The starting design is an antibody Fv that rests against the helices and connecting loops of a Ner winged helix-turn-helix DNA-binding domain-containing protein from Pseudomonadota. Every structure and outcome here is computed rather than measured, so any may be mistaken.

Target: MRQHQRIKASLQLRGTSLSAIARQLEVRASTVTTVSQGLRRSERIESAIAGALGLAPRDLWPERYQQRTEGEAPQ

Starting design: VH: QVQLVQSGAEVKKPGASVKVSCKASGYTFTDSAIHWVRQAPGQGLEWMGYILVFLGITNYHQNFKDRVTMTRDTSISTAYMELSRLRSDDTAVYYCARPDLEPGYGNYFDPWGQGTTVTVSS VL: DIVMSQSPSSLSASVGDRVTITCKSSQSLYFSFTKKDLLAWYQQKPGKSPKLLIYWASTRASGVPDRFSGSGSGTDFTLTISSLQPEDFATYYCQQMYGPPTFGQGTKLEIK

Folding the sequences together gives this model.
């Protein structure tokens, strides 16, 4: 099962959606979808998706977030 | 030491609003979410919603969606929960809590704030 | 919402007793992203906020005595206190975070 489909299903179970995230971030829904699919990078959108799932971004994309500098919040 | 310190007790009349604060210390406030949970006298625990602190993204339980607003001020490491159109059955202790999973997003609450008693009476 | 059914609702026990409290969820709490059951146990004493005891069904939180243990998976979970101490008399809650968080109704543990 593709990770994007797992993300969508789990967000729905948690009472939210990629669309709800897009509205709150004031970005296009297609941009959030593309990031969820792993086809584009955005630390801002990745943090929103992961946070809504109760995860850190590295739990979804471990090769992208192997190390974070101290004192920096997710961007 | 990770701490969540809440504002003091409130007495309100029906129809009013209350805004409870929750000041965080001992960790990077923007790394985590803040959840709000209430407990009516002699009752169990009822989840109200959360705010993802970094981006201000919220998710509210359906029972509160029309009346609750969760915000934060990152400059003073403080989260807020405001409940409007209060009724007597909103009388409860209101807790803030941090989900604790490294690196700050988690699936259980640790710590909890000390609680803020809100009494709604005529 | 995921319903958490706790039993018993109350019990009386003596210092030194072994106590078990059960919690059943209306659906599986296994979260595929973390491969953990998203079930926690809390202790709450009167006038105090809840205190985390167990997370991921069986992992003891820091500073929690060894006499507390959690077990179970999927939908059926158990908190065990192997030898009751005077400070263990409190109300205990299970909690899931697979969906929007919900709590069991609580189990009040009283001294006999």

H: and L: mark the heavy and light chains, and unprefixed residues belong to the target. Numbering is sequential along each chain.

In CDR-H2, H:L52, H:L55 and H:I57 cover a patch formed by Q24, L25, R44, A48 and G51. In CDR-L1, L:F33 nestles among R6, I7, L55 and L60. CDR-L3 meets L13 and R14, while H:Y105 of CDR-H3 lies against L55 and A56. Each variant is compared with the parent sequence, the best design so far.

Problem: What does H:I57→F do in CDR-H2?

Solution: It makes a poorer predicted binder. Isoleucine fits against Q24, L25 and A48, whereas the phenylalanine variant cannot be placed reliably. Both side chains are hydrophobic, so the ring's size or shape may be the trouble.

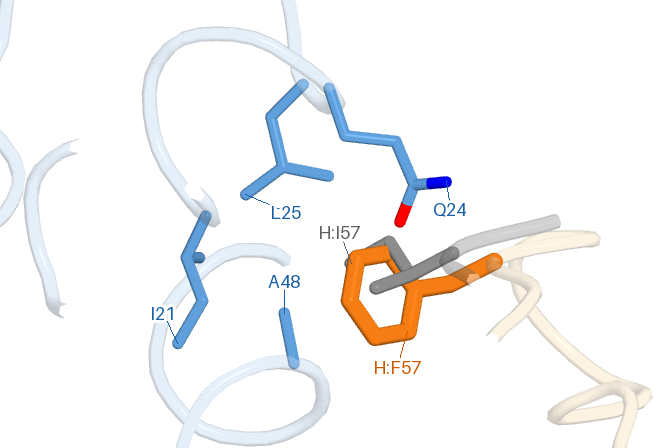
H:I57→F beside target I21, Q24, L25 and A48, with the old side chain gray, the new one orange and target residues blue. Only one of the repeated predictions is pictured each time, with dashes for its possible hydrogen bonds; the text goes by what most predictions agree on, which may be fewer bonds.

Problem: How does H:P103→G in CDR-H3 fare?

Solution: The prediction hardly moves, and the parent sequence stays. Proline grazes R58, and glycine grazes G54 instead. Glycine allows more backbone freedom, but neither residue offers the target much.

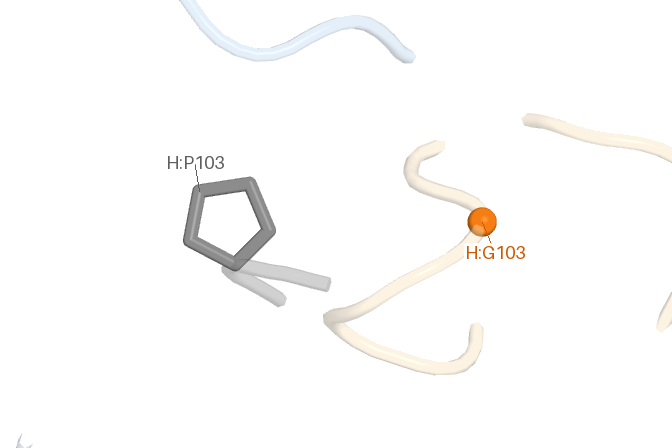
H:P103→G, with the old binder overlaid on the new pose and no target residue close enough to draw.

Problem: What happens with two arginines in that loop, H:E102→R and H:P103→R?

Solution: The variant comes out ahead in the prediction and becomes the parent sequence. The contacts do not explain why: neither arginine holds the target steadily, and L:Y98 loses its backbone hydrogen bond to R14. The loop's more positive charge or altered flexibility could matter, but neither mutation can be credited alone.

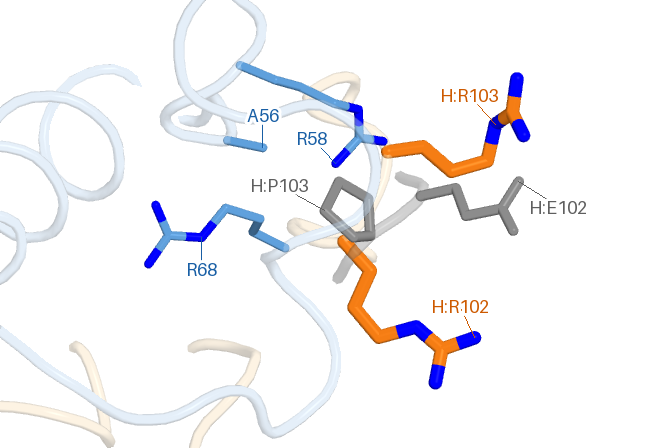
H:E102→R and H:P103→R with target A56, R58 and R68.

Problem: What comes of pairing H:I57→Y with L:F33→D?

Solution: A large predicted loss follows, with no dependable pose. Aspartate puts a charge where phenylalanine lay against the hydrophobic I7, L55 and L60, and tyrosine brings a bulky ring to the site beside L25 and A48. Either could be responsible.

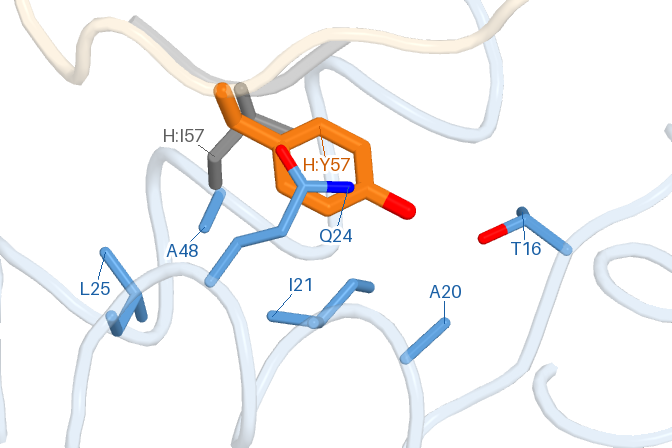
H:I57→Y overlaid on the earlier design's pose, near target I21, Q24, L25 and A48.

Problem: How does H:R102→W affect the design?

Solution: It comes out behind in the prediction. Neither side chain has a lasting target contact, and L:Y98 even regains its backbone bond to R14, so the contacts give no clear reason. Losing a positive charge or exposing a large hydrophobic ring may be the cost.

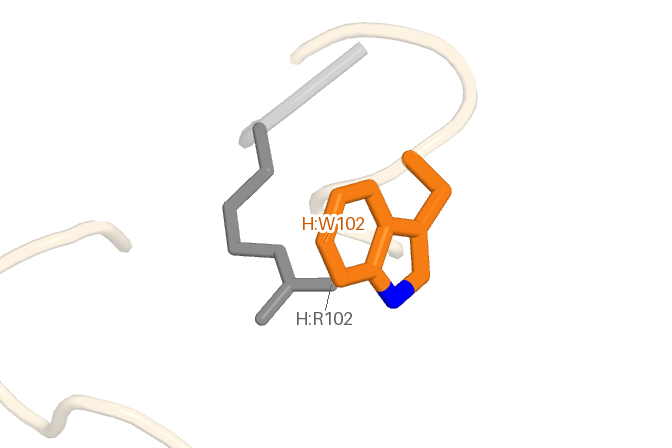
H:R102→W, with the old binder overlaid on the new pose and no target residue within drawing range.

Problem: What about the conservative pair H:I57→L and L:S32→T?

Solution: This variant is a poorer predicted binder. Leucine keeps isoleucine's partners Q24, L25 and A48, and threonine, like serine, hydrogen bonds to R6. Elsewhere, H:L55 slips off L25 while H:Y105 picks up D59. These small shifts do not single out either mutation.

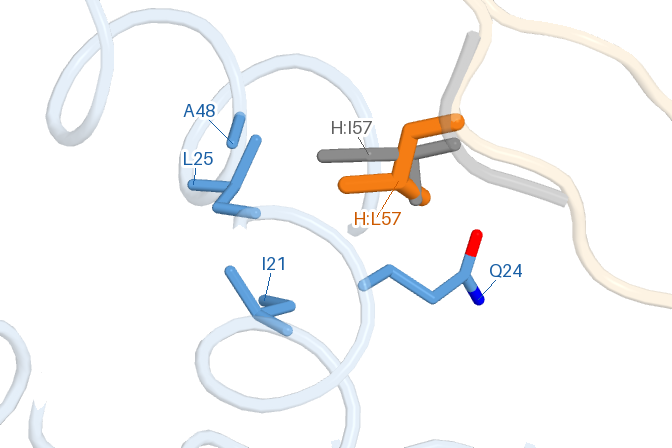
H:I57→L among target I21, Q24, L25 and A48.

Problem: What does H:G104→S change in CDR-H3?

Solution: Predicted binding stays level, so glycine remains. It only skims G54, L55, A56 and D59, whereas serine hydrogen bonds to R58, and the L:Y98 backbone bond to R14 returns. A new hydrogen bond may do little more than replace one with water.

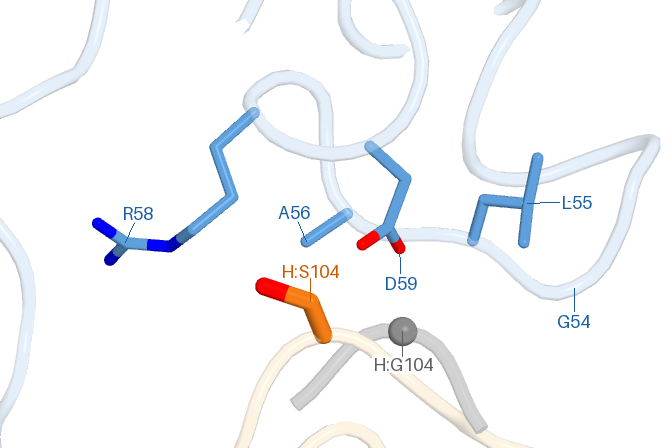
H:G104→S with target G54, L55, A56, R58 and D59.

Problem: How do H:F54→G and H:G106→A fare together?

Solution: They tie with the parent sequence in the prediction and are not kept. Removing the ring gives up only a faint contact with S47. Alanine preserves glycine's backbone hydrogen bond to G54 and adds packing there, while H:L55 trades L25 for S47. The effects may be small or may cancel.

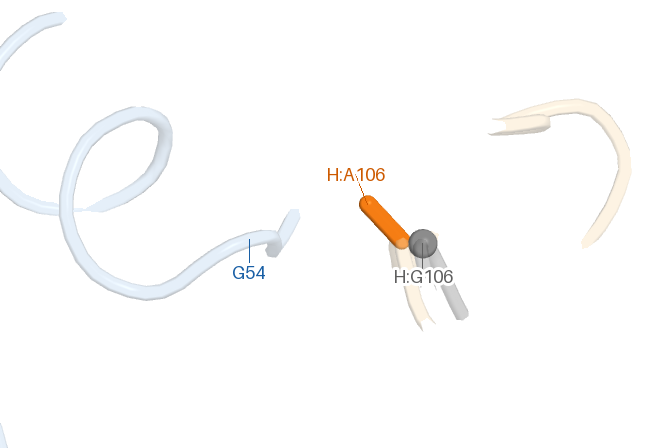
H:G106→A next to target G54.

Problem: What follows from H:Y50→K at the base of CDR-H2?

Solution: The variant falls far behind in the prediction. Tyrosine only brushes A52, yet with lysine no trustworthy pose emerges. That contact seems too slight to explain the result; the ring may instead support the surrounding loops, or a charge may be hard to bury here.

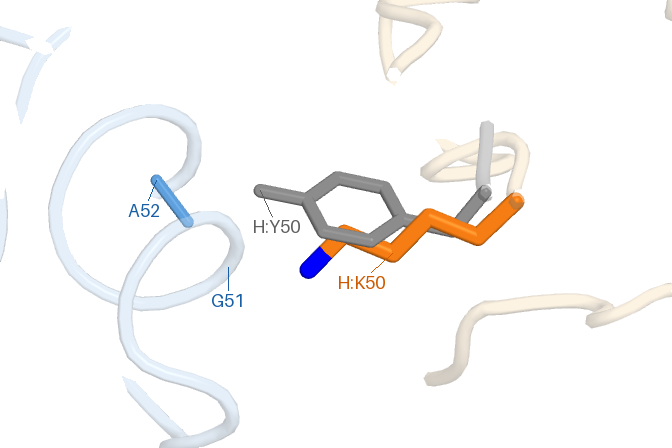
H:Y50→K near target G51 and A52.

Problem: What is the effect of H:D31→I with H:G56→E?

Solution: The result is a predicted loss. In CDR-H1, aspartate's light touch on T69 gives way to isoleucine lying against G71, near the target's C-terminus. Glutamate, like glycine, scarcely reaches Q24. The contacts leave the loss unexplained, though CDR-H2 may need glycine's backbone freedom.

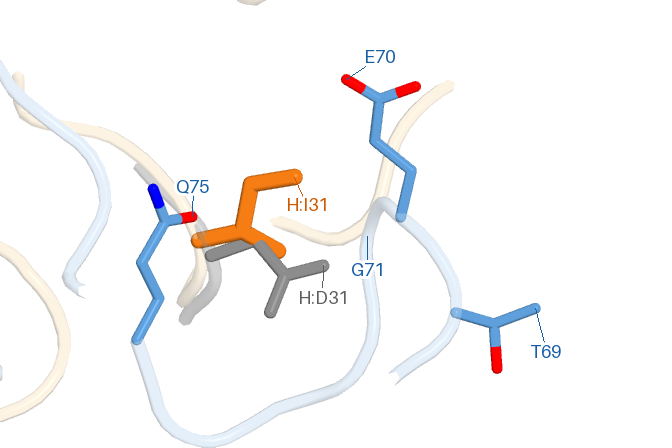
H:D31→I with target T69, E70, G71 and Q75.

Problem: What does L:Y98→E do in CDR-L3?

Solution: It gives a far better predicted binder, the new parent sequence. Glutamate rests against L13 as tyrosine did. Around it, H:N107 gains a hydrogen bond to R14, L:F31 settles against R14, and L:F33 reaches L53. A negative charge near R14 plausibly helps organize this region, although no direct salt bridge appears.

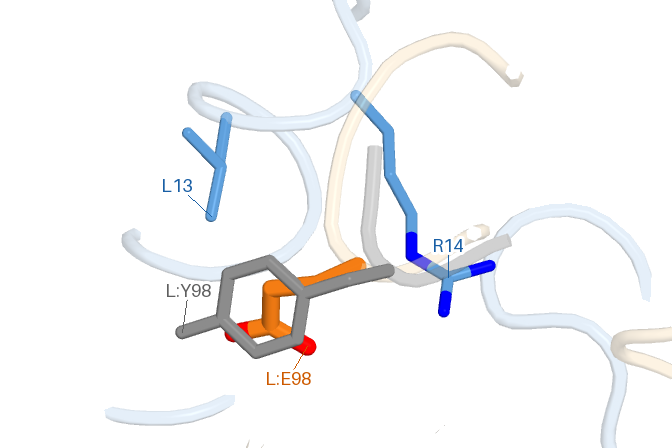
L:Y98→E beside target L13 and R14.

Problem: How does CDR-H2 respond to H:V53→P?

Solution: The prediction is essentially unchanged, and valine stays. Neither residue engages the target steadily. H:L55 loses its contact with A48, but the loop appears to tolerate proline's constraint.

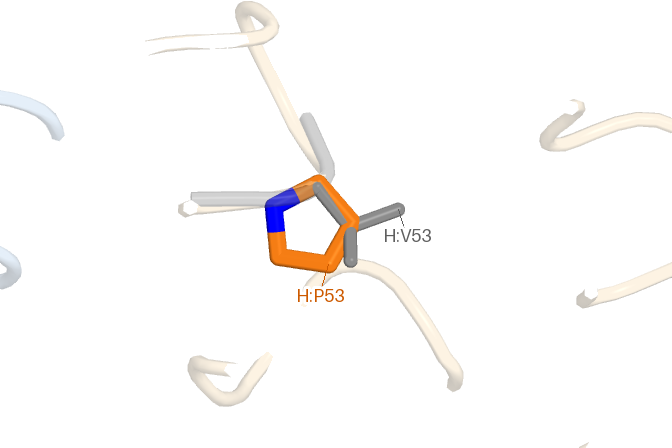
H:V53→P, with no target residue near enough to show.

Problem: What happens when H:L52→Q, H:R102→W and L:L38→D are combined?

Solution: The predicted loss is large. Leucine's packing against A48 and G51 dwindles to a glancing glutamine contact with S47, and tryptophan finds no steady partner. L:D38 forms a salt bridge with R14, which its predecessor only grazed, but H:N107 and L:F31 both let go of that arginine, and H:T58 loses a hydrogen bond to Q24. The bridge may come at the expense of existing contacts.

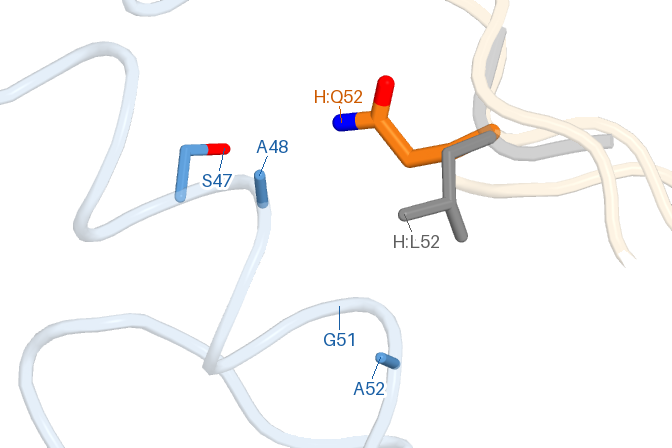
H:L52→Q with target S47, A48, G51 and A52.

Problem: What about H:L52→I, H:L101→V and H:R103→Y?

Solution: This is a far poorer predicted binder. Isoleucine keeps G51 but loses A48, and the shorter valine gives up leucine's hold on G54 and L55. Tyrosine, like the arginine it replaces, has no stable contact. H:L55 also trades R44 for S47, and L:F33 leaves L53. Lost packing is a likely cause, though no mutation is isolated.

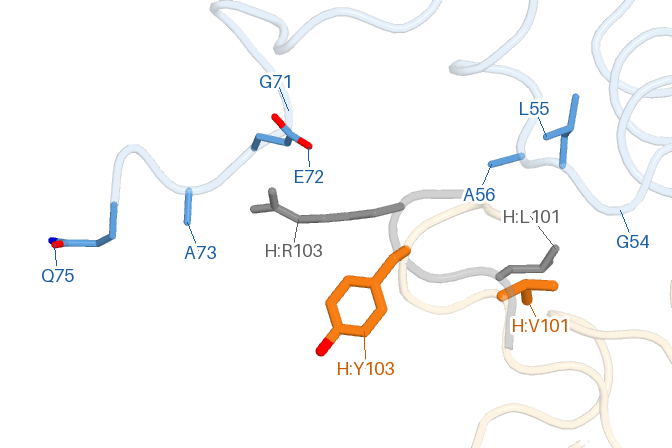
H:L101→V and H:R103→Y with target residues including G54, L55, A56 and E72.

Problem: How does H:I57→L behave on its own?

Solution: It draws level in the prediction and is not adopted. Leucine again covers Q24, L25 and A48, while H:L55 shifts from L25 to S47. This hints that L:S32→T contributed to the earlier pair's loss, although the parent sequence has since changed.

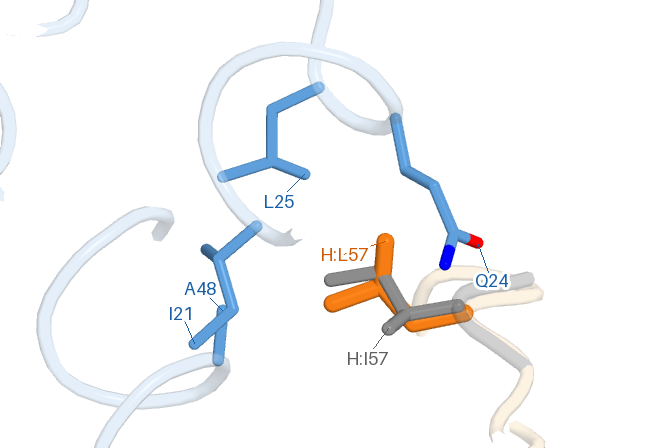
H:I57→L against target I21, Q24, L25 and A48.

Problem: What do H:G104→Q, H:G106→L and L:S32→E do together?

Solution: Predicted binding holds about steady, so the parent sequence stands. Glutamine adds packing against A56, while leucine, like glycine, merely skims G54. Glutamate swaps serine's hydrogen bonds to R6 for packing and a salt bridge. H:N107, however, loses its bond to R14, which may offset the additions.

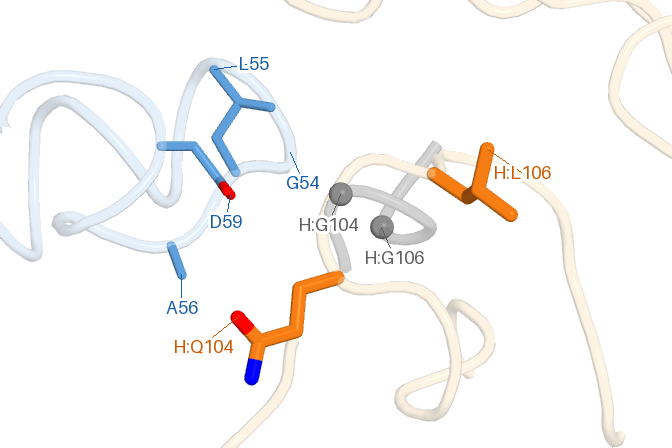
H:G104→Q and H:G106→L near target G54, L55, A56 and D59.

Problem: What comes of combining H:F54→L, H:I57→L and H:P99→Q?

Solution: They bring a predicted gain, and all three are kept. H:L54 and H:Q99 lightly touch S47 and G54 respectively, where their predecessors had no steady contact, and H:L57 retains Q24, L25 and A48. The clearer change is at H:R103, which now forms a salt bridge with D59 and lies against R58 despite their like charges. Replacing proline may let CDR-H3 adjust, but the credit belongs to the set.

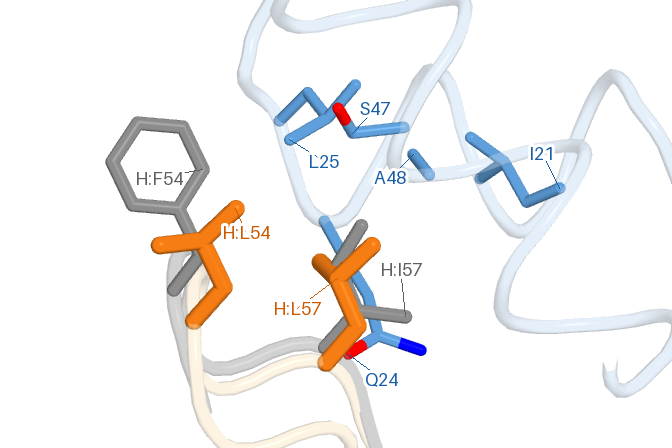
H:F54→L and H:I57→L with target I21, Q24, L25, S47 and A48.

That variant is the best overall, a far better predicted binder than the start, with a confidently modelled interface. It carries H:F54→L, H:I57→L, H:P99→Q, H:E102→R, H:P103→R and L:Y98→E.

Final design: VH: QVQLVQSGAEVKKPGASVKVSCKASGYTFTDSAIHWVRQAPGQGLEWMGYILVLLGLTNYHQNFKDRVTMTRDTSISTAYMELSRLRSDDTAVYYCARQDLRRGYGNYFDPWGQGTTVTVSS VL: DIVMSQSPSSLSASVGDRVTITCKSSQSLYFSFTKKDLLAWYQQKPGKSPKLLIYWASTRASGVPDRFSGSGSGTDFTLTISSLQPEDFATYYCQQMEGPPTFGQGTKLEIK

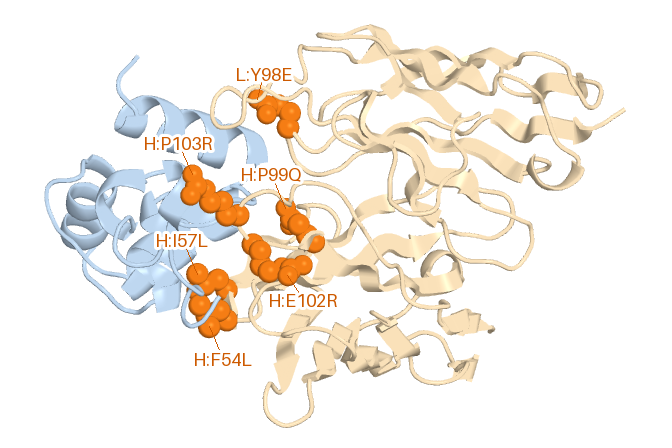
The whole final complex, with the target pale blue, the binder pale orange and side chains that differ from the start as orange spheres.

The predictions favor a binder that covers two hydrophobic patches on this target. The one around L25, A48 and G51 suits aliphatic side chains: leucines at H:52 and H:55, and leucine or isoleucine at H:57. The other, formed by I7, L53, L55 and L60, takes the aromatic rings of L:F31 and L:F33, with L:S32 hydrogen bonding to R6 alongside.

R14 is the polar hub, held by H:N59, H:N107, L:F31, L:M97 and L:P100. Glutamate nearby at L:98 gives the clearest predicted gain of any single mutation. In CDR-H3, the favored arrangement has leucine at H:101 against G54 and arginines at H:102 and H:103, the latter paired with D59.

The predictions argue against aromatic rings at H:57, tryptophan at H:102 and lysine in place of H:Y50. Evidence from combined mutations also cautions against charging L:33, replacing H:L52 or shortening H:L101. An extra hydrogen bond or salt bridge does not ensure a predicted gain, especially when the existing contacts around R14 give way.